# Mutating a nanobody against a Desulfoluna acyl carrier protein

The target is an acyl carrier protein from Desulfoluna: MTVLGKIQATLADILDVDAENIGTETYLFRDLDVESIDLLELAVSLSSEFNIDVNDDEVFLKTLRVYLSEPGDHITDTRAYLMEKYPYLTASRVDEILADQEGGPVLKVKDIADYVTWRSDAA

The starting nanobody, numbered sequentially rather than by an antibody scheme, is: QVQLQESGGGLVQAGGSLRLSCAASGSTPSIYIMGWYRQAPGKEREQVAGISHYGSSSYADSVKGRFTISRDNDTVYLQMNSLKPEDTAVYYCAAKEHRRYGPGLSTHYWGQGTQVTVSS

Computed backbone of the complex, before any changes:
Amino acid sequence: MTVLGKIQATLADILDVDAENIGTETYLFRDLDVESIDLLELAVSLSSEFNIDVNDDEVFLKTLRVYLSEPGDHITDTRAYLMEKYPYLTASRVDEILADQEGGPVLKVKDIADYVTWRSDAA
Amino acid sequence: QVQLQESGGGLVQAGGSLRLSCAASGSTPSIYIMGWYRQAPGKEREQVAGISHYGSSSYADSVKGRFTISRDNDTVYLQMNSLKPEDTAVYYCAAKEHRRYGPGLSTHYWGQGTQVTVSS
């Protein structure tokens, strides 16, 4: 089973929904209505299933809005800053996120898959 | 298997506090999530708070800053402060046990629930 397939099955089990309705572009919050305990469970399940050390803030983009609104160093290249903070996101995905933020939480299933792949390669 | 026993519910005035406890018996090291859910009359059951076997916790937005989940071995506590009438519900303890092999990645256990009533 692929990395994506395992994530789809895990989300389906956590949320008690049909895995066939979970695609790469599916939003965790906007489409699946995930809540705080669901994310906690997902992090533990990913750690166990893929034998990786999952960082909740990294994988779930929990501090994204804090980074974007933080005036500490008046950030002049937001795109480069986010790519440094989230190394598993491509430049194209960062551009998509920056354009999509006003619609609410931006986290997608594909981001989870890219994170898992990135952490597995780093181990 | 795992049995969950809640305690600590009751009647309290708005602004008051209660502490719920959930003791797991027959538990094994494979329990990876314990938490609290609640169901008000005529509403769907909703998540309140959860805690992992690593000690990480999460909270529903409606209770952040007012409720604190904690764990001591196989007992989980929910400290509920600044209670409001909308917190009135049956509170259920839940636990998940992770199975490494075989059908189903997890097994859910539920307590029987404890009533919390917050009067205005």
């Amino acid at each position: 089973m692929t990395v994506l397939g395992k994530i789809q099955a895990t989300l389906a089990d956590i949320l008690d929904v049909d895995a066939e309705n979970i695609g790469t572009e599916t939003y965790l919050f906007r489409d699946l209505d995930v809540e705080s305990i669901d994310l906690l469970e997902l992090a533990v399940s990913l750690s166990s299933e893929f034998n990786i050390d999952v960082n909740d803030d990294e994988v779930f983009l929990k501090t994204l809005r804090v980074y974007l609104s933080e005036p500490g160093d008046h950030i002049t290249d937001t795109r480069a800053y986010l790519m440094e903070k989230y190394p598993y996101l491509t430049a194209s995905r960062v551009d998509e996120i920056l354009a999509d933020q006003e619609g609410g939480p931006v986290l997608k299933v594909k981001d989870i898959a890219d994170y898992v792949t990135w952490r597995s390669d780093a181990a | 298997q795992v049995q969950l026993q809640e305690s600590g519910g009751g009647l309290v005035q708005a602004g008051g506090s209660l502490r719920l406890s959930c003791a797991a018996s027959g538990s094994t090291p494979s329990i990876y999530i314990m938490g609290w859910y609640r169901q008000a009359p005529g509403k769907e059951r909703e998540q309140v708070a959860g805690i992992s076997h690593y000690g990480s916790s999460s909270y529903a937005d409606s209770v952040k800053g007012r409720f604190t989940i904690s764990r001591d071995n196989d007992t989980v506590y929910l400290q509920m402060n600044s209670l409001k009438p909308e917190d009135t519900a049956v509170y259920y303890c839940a636990a998940k046990e992770h199975r490494r092999y075989g059908p189903g990645l997890s097994t859910h256990y539920w307590g029987q629930g404890t009533q919390v009533t917050v009067s205005s």

All structures and binding effects described here are computed, and none is measured.

## Ser56Trp

Does Ser56Trp make the binder stickier than the template, meaning the best design so far? No, it is predicted to be far less sticky. The binder's Ser56, in CDR2, only grazes the target's Leu40. With tryptophan there, the complex cannot be modelled with confidence. A large ring might seem a good partner for leucine, but this spot may lack the room.

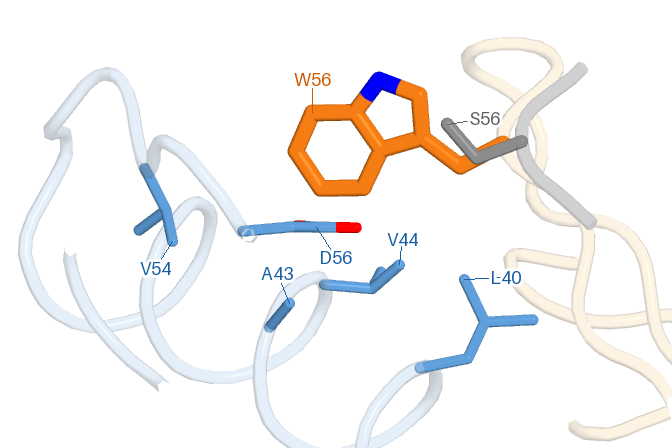
Ser56Trp is shown near the target's Leu40, Val44 and Asp56, with the old side chain gray, the new one orange and target residues blue. The close-ups each come from a single predicted structure, whose polar contacts are dashed; some don't hold up in repeat predictions, and the text doesn't count them.

## Ser52Arg/Ser106Arg

Is Ser52Arg/Ser106Arg a stronger binder, a weaker binder or unchanged? It is predicted to be much weaker. In the template, Ser52 of CDR2 rests against the target's Leu40, and Ser106 of CDR3 hydrogen-bonds to the target's Asp13. The mutant has no reliable pose. Arginine is attractive against an acidic target, but either long side chain could be a poor fit where serine sat.

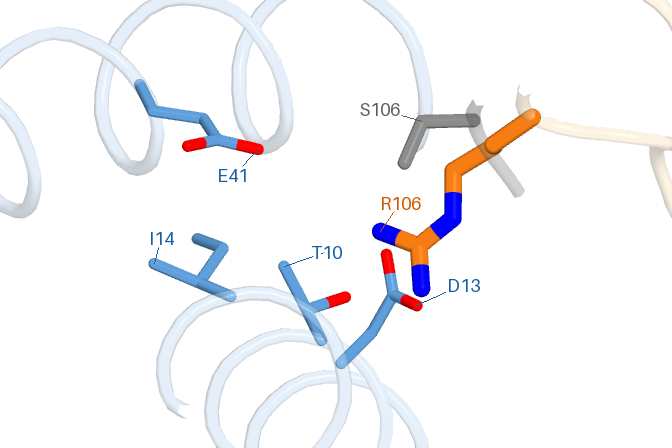
Ser106Arg is shown near the target's Asp13 and Glu41, with the mutant laid onto the template's pose.

## Ser56Tyr

Could Ser56Tyr weaken the interaction? Yes, it is predicted to, though less severely than tryptophan. Serine's light touch on the target's Leu40 again gives way to an uncertain pose. Tyrosine keeps a hydroxyl but carries it much farther from the backbone, so reach and bulk may both matter.

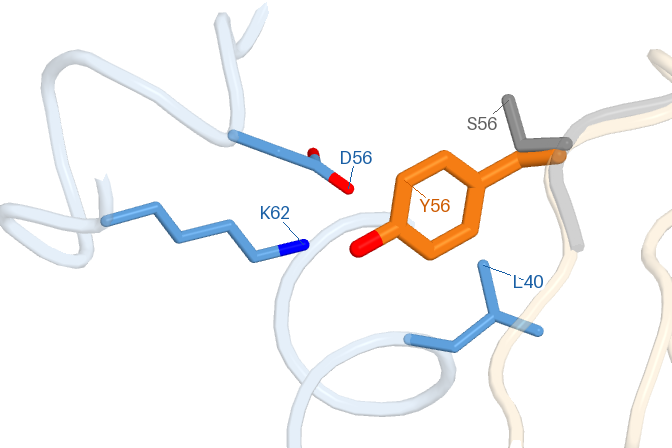
Ser56Tyr is shown near the target's Leu40, Asp56 and Lys62, overlaid on the template's pose.

## His53Trp

Would His53Trp be preferred over the template for engaging the target? No, the template is expected to bind far better. His53, in CDR2, just brushes the target's Val44. A larger ring could in principle cover more of that valine, but no dependable complex emerges, and the slight original contact does not explain why.

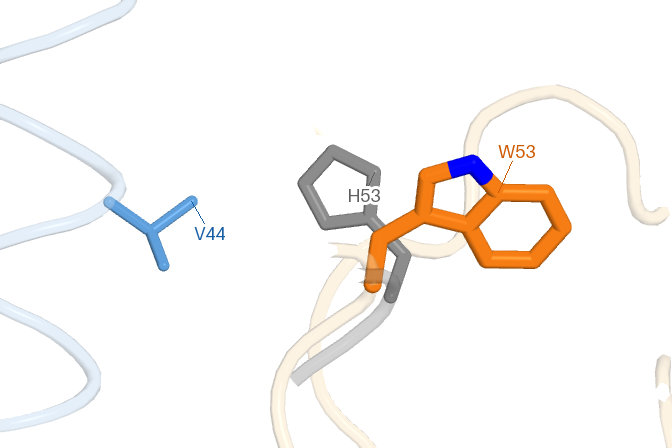
His53Trp is shown beside the target's Val44.

## Leu105Gln/Ser106Tyr

How does Leu105Gln/Ser106Tyr stack up against the template? It is far behind in predicted binding. Both CDR3 residues face the target's Asp13, Leu105 with a faint contact and Ser106 with a hydrogen bond. The mutant's placement is uncertain. Losing the serine's bond is a plausible cost, though making the neighbouring leucine polar could also hurt.

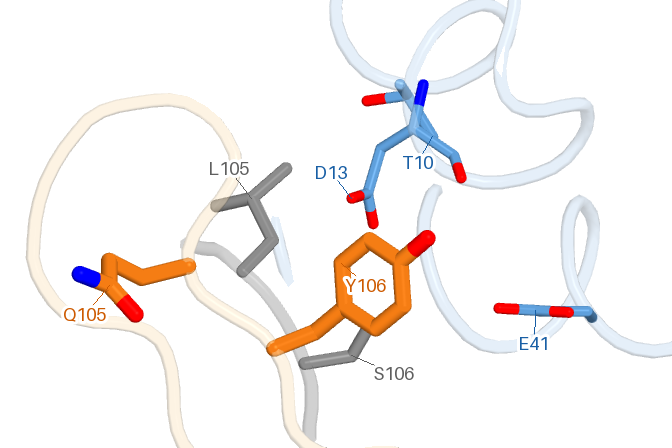
Leu105Gln/Ser106Tyr is shown near the target's Thr10, Asp13 and Glu41, overlaid on the template's pose.

## His98Phe

Does His98Phe make the binder stickier? Yes, it is predicted to be stickier. His98, in CDR3, has no consistent contact with the target, whereas phenylalanine lies against the target's Ser48. A nonpolar ring sheds water more easily than histidine, which may help it settle onto this helix. The mutant becomes the template.

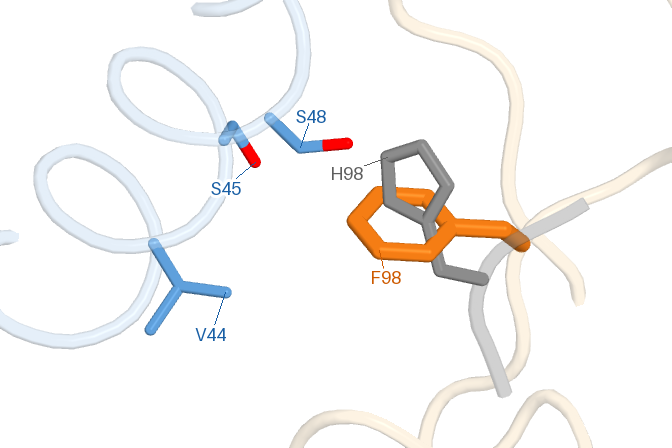
His98Phe is shown with the target's Val44, Ser45 and Ser48.

## Gly50Asn

Where does Gly50Asn belong: stronger, weaker or unchanged? The prediction is much weaker. Gly50, at the base of CDR2, sits just within reach of the target's Ile37 and Leu40. With asparagine, no convincing pose is found. Glycine has no side chain, and that may be what lets these hydrophobic residues approach.

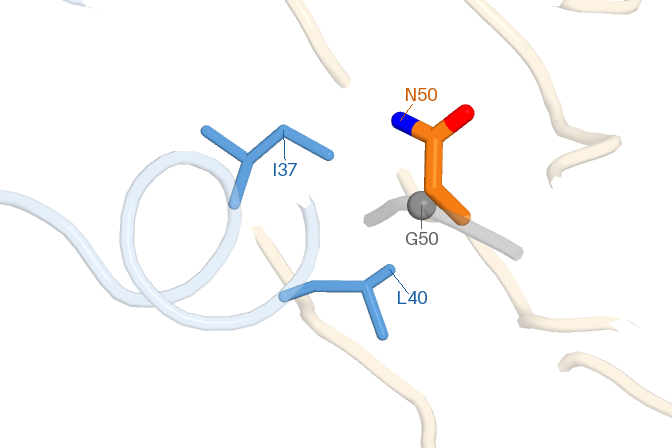
Gly50Asn is shown beside the target's Ile37 and Leu40.

## Tyr32Asn/Ser52Tyr

Could Tyr32Asn/Ser52Tyr weaken the interaction? Yes, the predicted loss is large. Tyr32, in CDR1, leans on the target's Val44, while Ser52 now only skims the target's Leu40 and Val44. The mutant cannot be placed reliably. It removes a ring from a hydrophobic contact and adds one where space may be short, and either could be responsible.

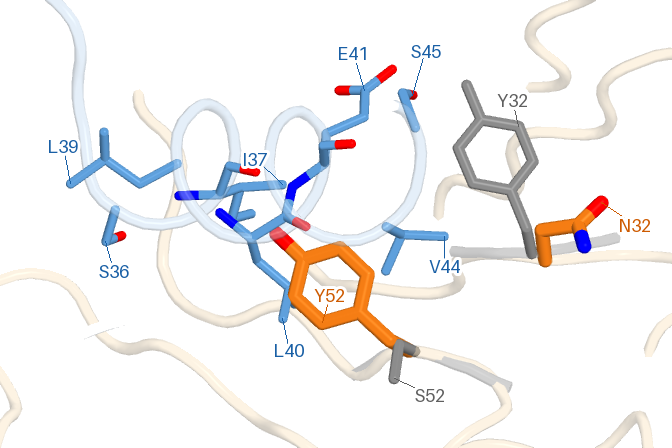
Tyr32Asn/Ser52Tyr is shown near the target's Leu40, Glu41 and Val44, overlaid on the template's pose.

## Gly104Thr

Would Gly104Thr be preferred over the template? No, the template is predicted to bind better. Gly104, in CDR3, lightly touches the target's Ala9, Thr10, Asp13 and Glu49, while threonine keeps no lasting contact. Elsewhere, the binder's Ser58 gains a hydrogen bond to the target's Ser36 and contact with its Ile37, but these do not compensate. A branched side chain may restrict a loop that benefits from glycine's flexibility.

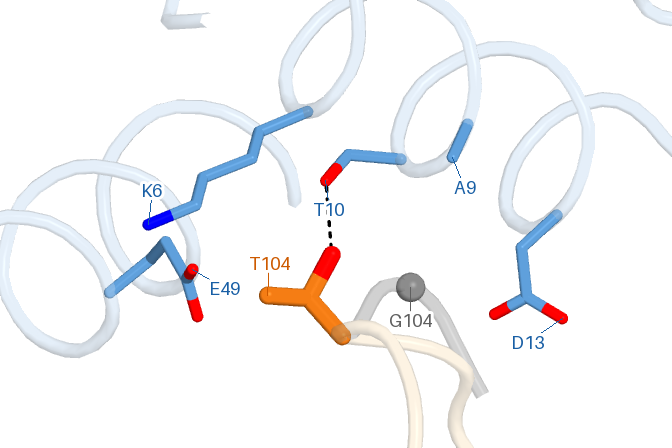
Gly104Thr is shown with the target's Ala9, Thr10, Asp13 and Glu49.

## Gly50Ala

How does Gly50Ala compare with the template? It falls far behind in predicted binding. Adding just a methyl group near the target's Ile37 and Leu40 leaves the pose unresolved. Since nonpolar alanine fares as poorly as polar asparagine, the likely issue is space or backbone shape rather than polarity.

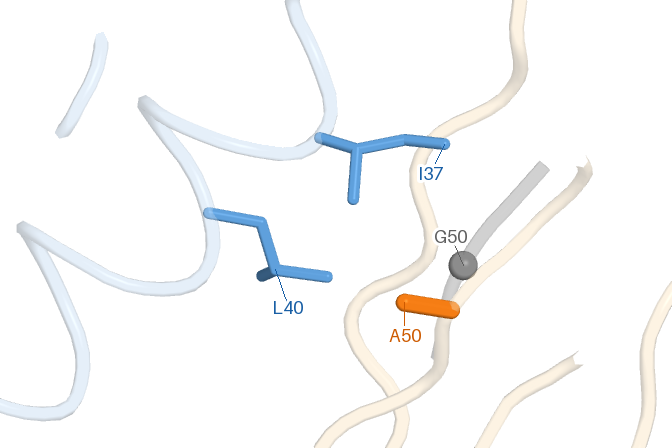
Gly50Ala is shown beside the target's Ile37 and Leu40.

## Tyr32Ser/Ile33Leu

Does Tyr32Ser/Ile33Leu make the binder stickier? No, it is predicted to be far less sticky. In the template's CDR1, Tyr32 meets the target's Val44, and Ile33 nestles against its Leu40 and Glu41. The mutant yields no trustworthy complex. Leucine keeps the hydrophobicity but changes the branching, so its effect cannot be separated from the loss of the ring.

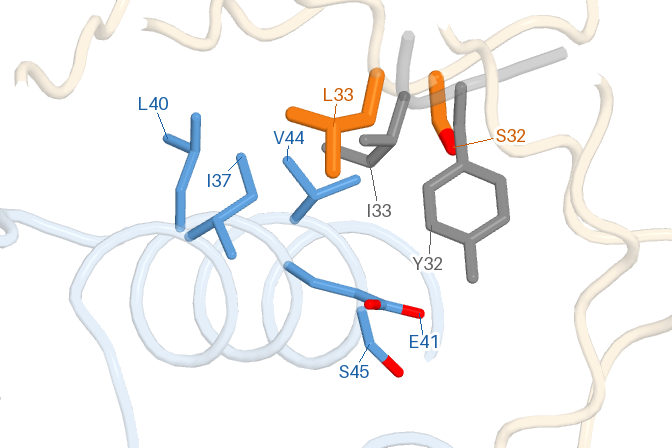
Tyr32Ser/Ile33Leu is shown with the target's Leu40, Glu41 and Val44.

## Ser58Gly/His108Gly

Is Ser58Gly/His108Gly stronger, weaker or unchanged? It is predicted to be a much stronger binder. Ser58, in CDR2, hydrogen-bonds to the backbone of the target's Ser36 and presses against Ser36 and Leu40. Glycine only brushes those residues and Ile37. Position 108, in CDR3, has no stable target contact before or after.

The pose shifts, however. The binder's Ile33 gains contact with the target's Val44, its Tyr59 forms a backbone-to-backbone hydrogen bond with Ile37, and its Asp61 forms a backbone hydrogen bond to Glu35. Meanwhile, the binder's Gln47 loses contact with the target's Glu35 and its hydrogen bonds to Asp38 and the Ile37 backbone. Trimming side chains may let the binder seat better, although neither mutation is tested alone. Both enter the template.

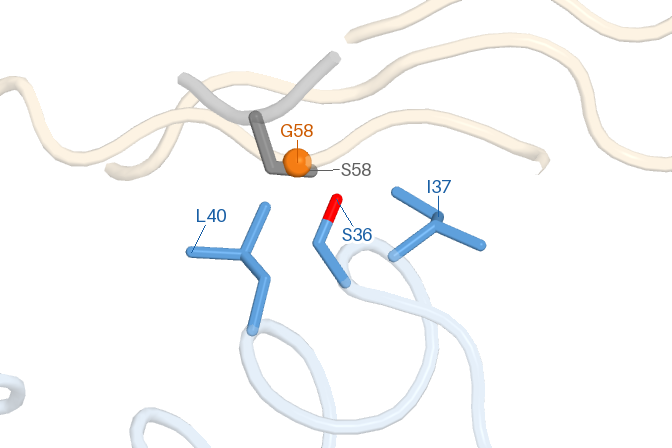
Ser58Gly is shown with the target's Ser36, Ile37 and Leu40.

## Ser52Trp/Ser56Gln

Could Ser52Trp/Ser56Gln weaken the interaction? Yes, it is expected to weaken it greatly. In the new template, the binder's Ser56 hydrogen-bonds to the target's Asp56, and Ser52 still skirts the target's Leu40 and Val44. The mutant has no credible pose. Tryptophan may crowd the helix, and glutamine may be too long to reproduce serine's bond.

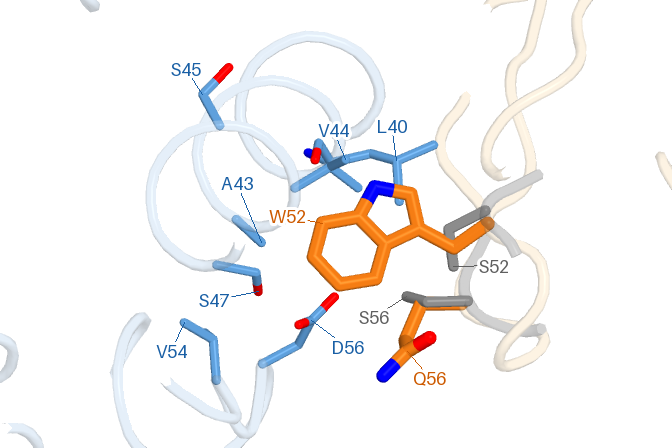
Ser52Trp/Ser56Gln is shown near the target's Leu40, Val44 and Asp56, overlaid on the template's pose.

## Tyr54His/Phe98Thr

Would Tyr54His/Phe98Thr be preferred over the template? No, predicted binding strongly favors the template. Tyr54, in CDR2, hydrogen-bonds to the target's Asp56, and Phe98 now spreads across the target's Val44, Ser45 and Ser48. The mutant's pose is uncertain. Histidine has less reach than tyrosine and threonine covers less surface than phenylalanine, so both contacts are at risk.

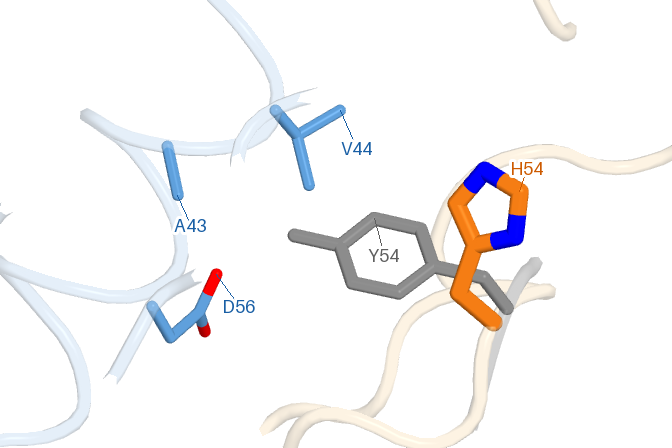
Tyr54His is shown near the target's Ala43, Val44 and Asp56, overlaid on the template's pose.

## Ile51Val/Gly58Asn

How does Ile51Val/Gly58Asn stack up against the template? It is predicted to trail by a wide margin. In CDR2, Ile51 grazes the target's Leu40, and Gly58 lies near its Ser36, Ile37 and Leu40. The mutant cannot be docked with confidence. Restoring a side chain at 58 may obstruct the shifted pose, though valine could also loosen the binder's own packing.

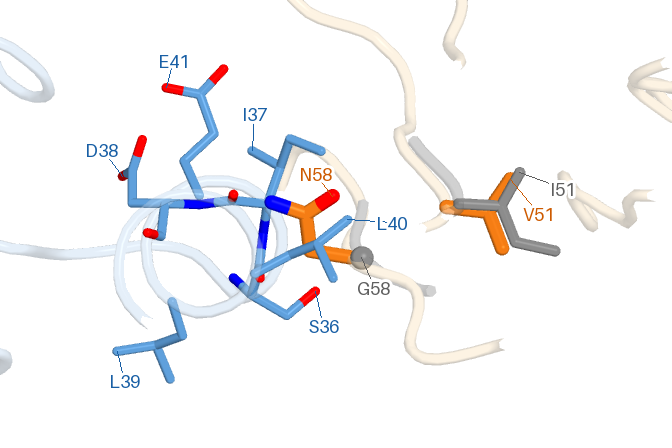
Ile51Val/Gly58Asn is shown near the target's Ser36, Ile37 and Leu40, overlaid on the template's pose.

## Ser56Asn

Does Ser56Asn make the binder stickier? No, it is predicted to be far less sticky. Serine's hydrogen bond to the target's Asp56 disappears, and asparagine makes only glancing contact with that residue and Leu40. Asparagine can donate hydrogen bonds too, so this position seems to need serine's compact geometry as well as its polarity.

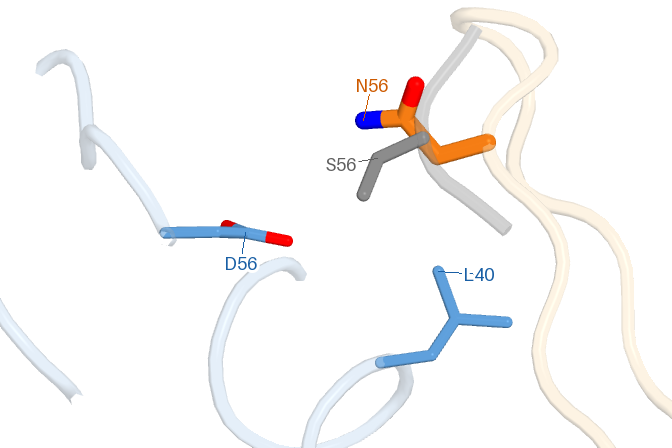
Ser56Asn is shown with the target's Leu40 and Asp56.

## Ser57Thr/Pro103Ser

Which bin fits Ser57Thr/Pro103Ser: stronger, weaker or unchanged? The prediction is stronger. Before and after, position 57 in CDR2 just reaches the target's Leu40, and position 103 in CDR3 just reaches its Glu49, so the contacts do not explain the gain. Threonine might steady its strand, or losing proline might relax the loop. Both mutations join the template.

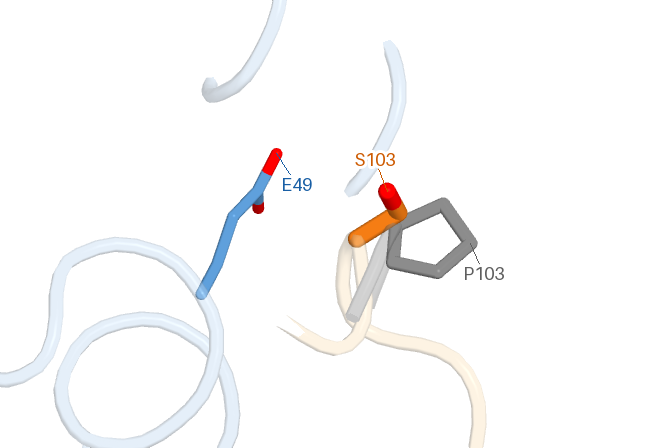
Pro103Ser is shown beside the target's Glu49.

## Gly50Pro/Tyr101Ile

Could Gly50Pro/Tyr101Ile weaken the interaction? Yes, a large loss is predicted. Tyr101, in CDR3, forms a backbone-to-backbone hydrogen bond with the target's Ser48, and both hydrogen-bonds to and rests against its Asn51. The mutant has no well-defined pose. Isoleucine lacks tyrosine's ring and hydroxyl, but proline could account for the loss alone, given how the other replacements of Gly50 fare near the target's Ile37 and Leu40.

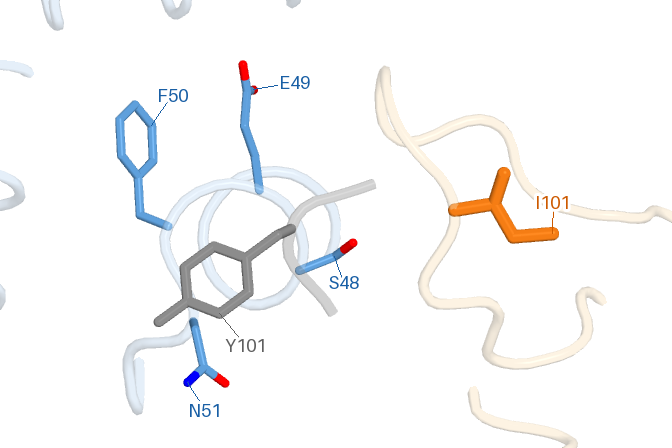
Tyr101Ile is shown near the target's Ser48, Glu49 and Asn51, overlaid on the template's pose.

## The resulting design

The best design carries Ser57Thr/Ser58Gly/His98Phe/Pro103Ser/His108Gly. It has a confidently modelled interface and is predicted to bind far better than the starting nanobody.

Its sequence is: QVQLQESGGGLVQAGGSLRLSCAASGSTPSIYIMGWYRQAPGKEREQVAGISHYGSTGYADSVKGRFTISRDNDTVYLQMNSLKPEDTAVYYCAAKEFRRYGSGLSTGYWGQGTQVTVSS

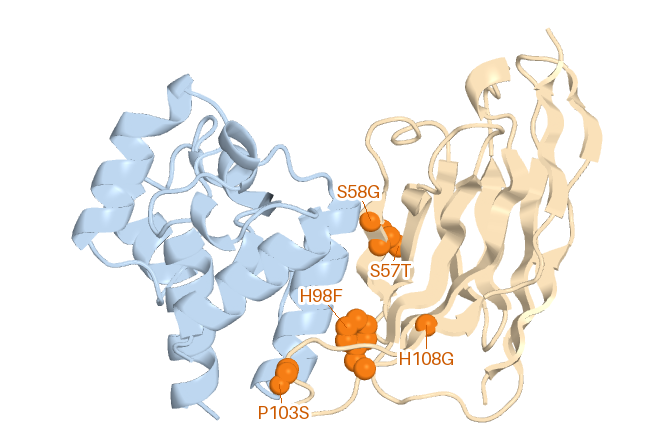
The final complex shows the target in pale blue and the binder in pale orange, with side chains that differ from the start as orange spheres.

## What this target wants from a binder

The predictions favor hydrophobic cover along the target's helical face from Ile37 to Ser48. The binder's Ile33 meets Leu40, Glu41 and Val44, its Phe98 covers Val44 and Ser48, and its Ile31 adds contact with Ser48. The target's Glu41 takes a salt bridge from Lys96 and a hydrogen bond from Gln47.

Hydrogen bonds secure the edges. At one end, the binder's Tyr59 and Asp61 use their backbones to hold the target's Glu35, Ser36 and Ile37, although Asp61 also brings a like charge close to Glu35. At the other, the backbones of the binder's Arg99 and Tyr101 bond to Ser48, while Arg100 and Tyr101 engage Asn51. The target's Asp56 accepts bonds from the hydroxyl-bearing Tyr54 and Ser56.

Small residues matter as much. The predictions favor glycine at binder positions 50 and 104 and serine at 56, with support from paired mutations for glycine at 58 and serine at 52. They argue against filling apparent gaps in CDR2 with large rings, and against assuming that a residue with little target contact is free to change.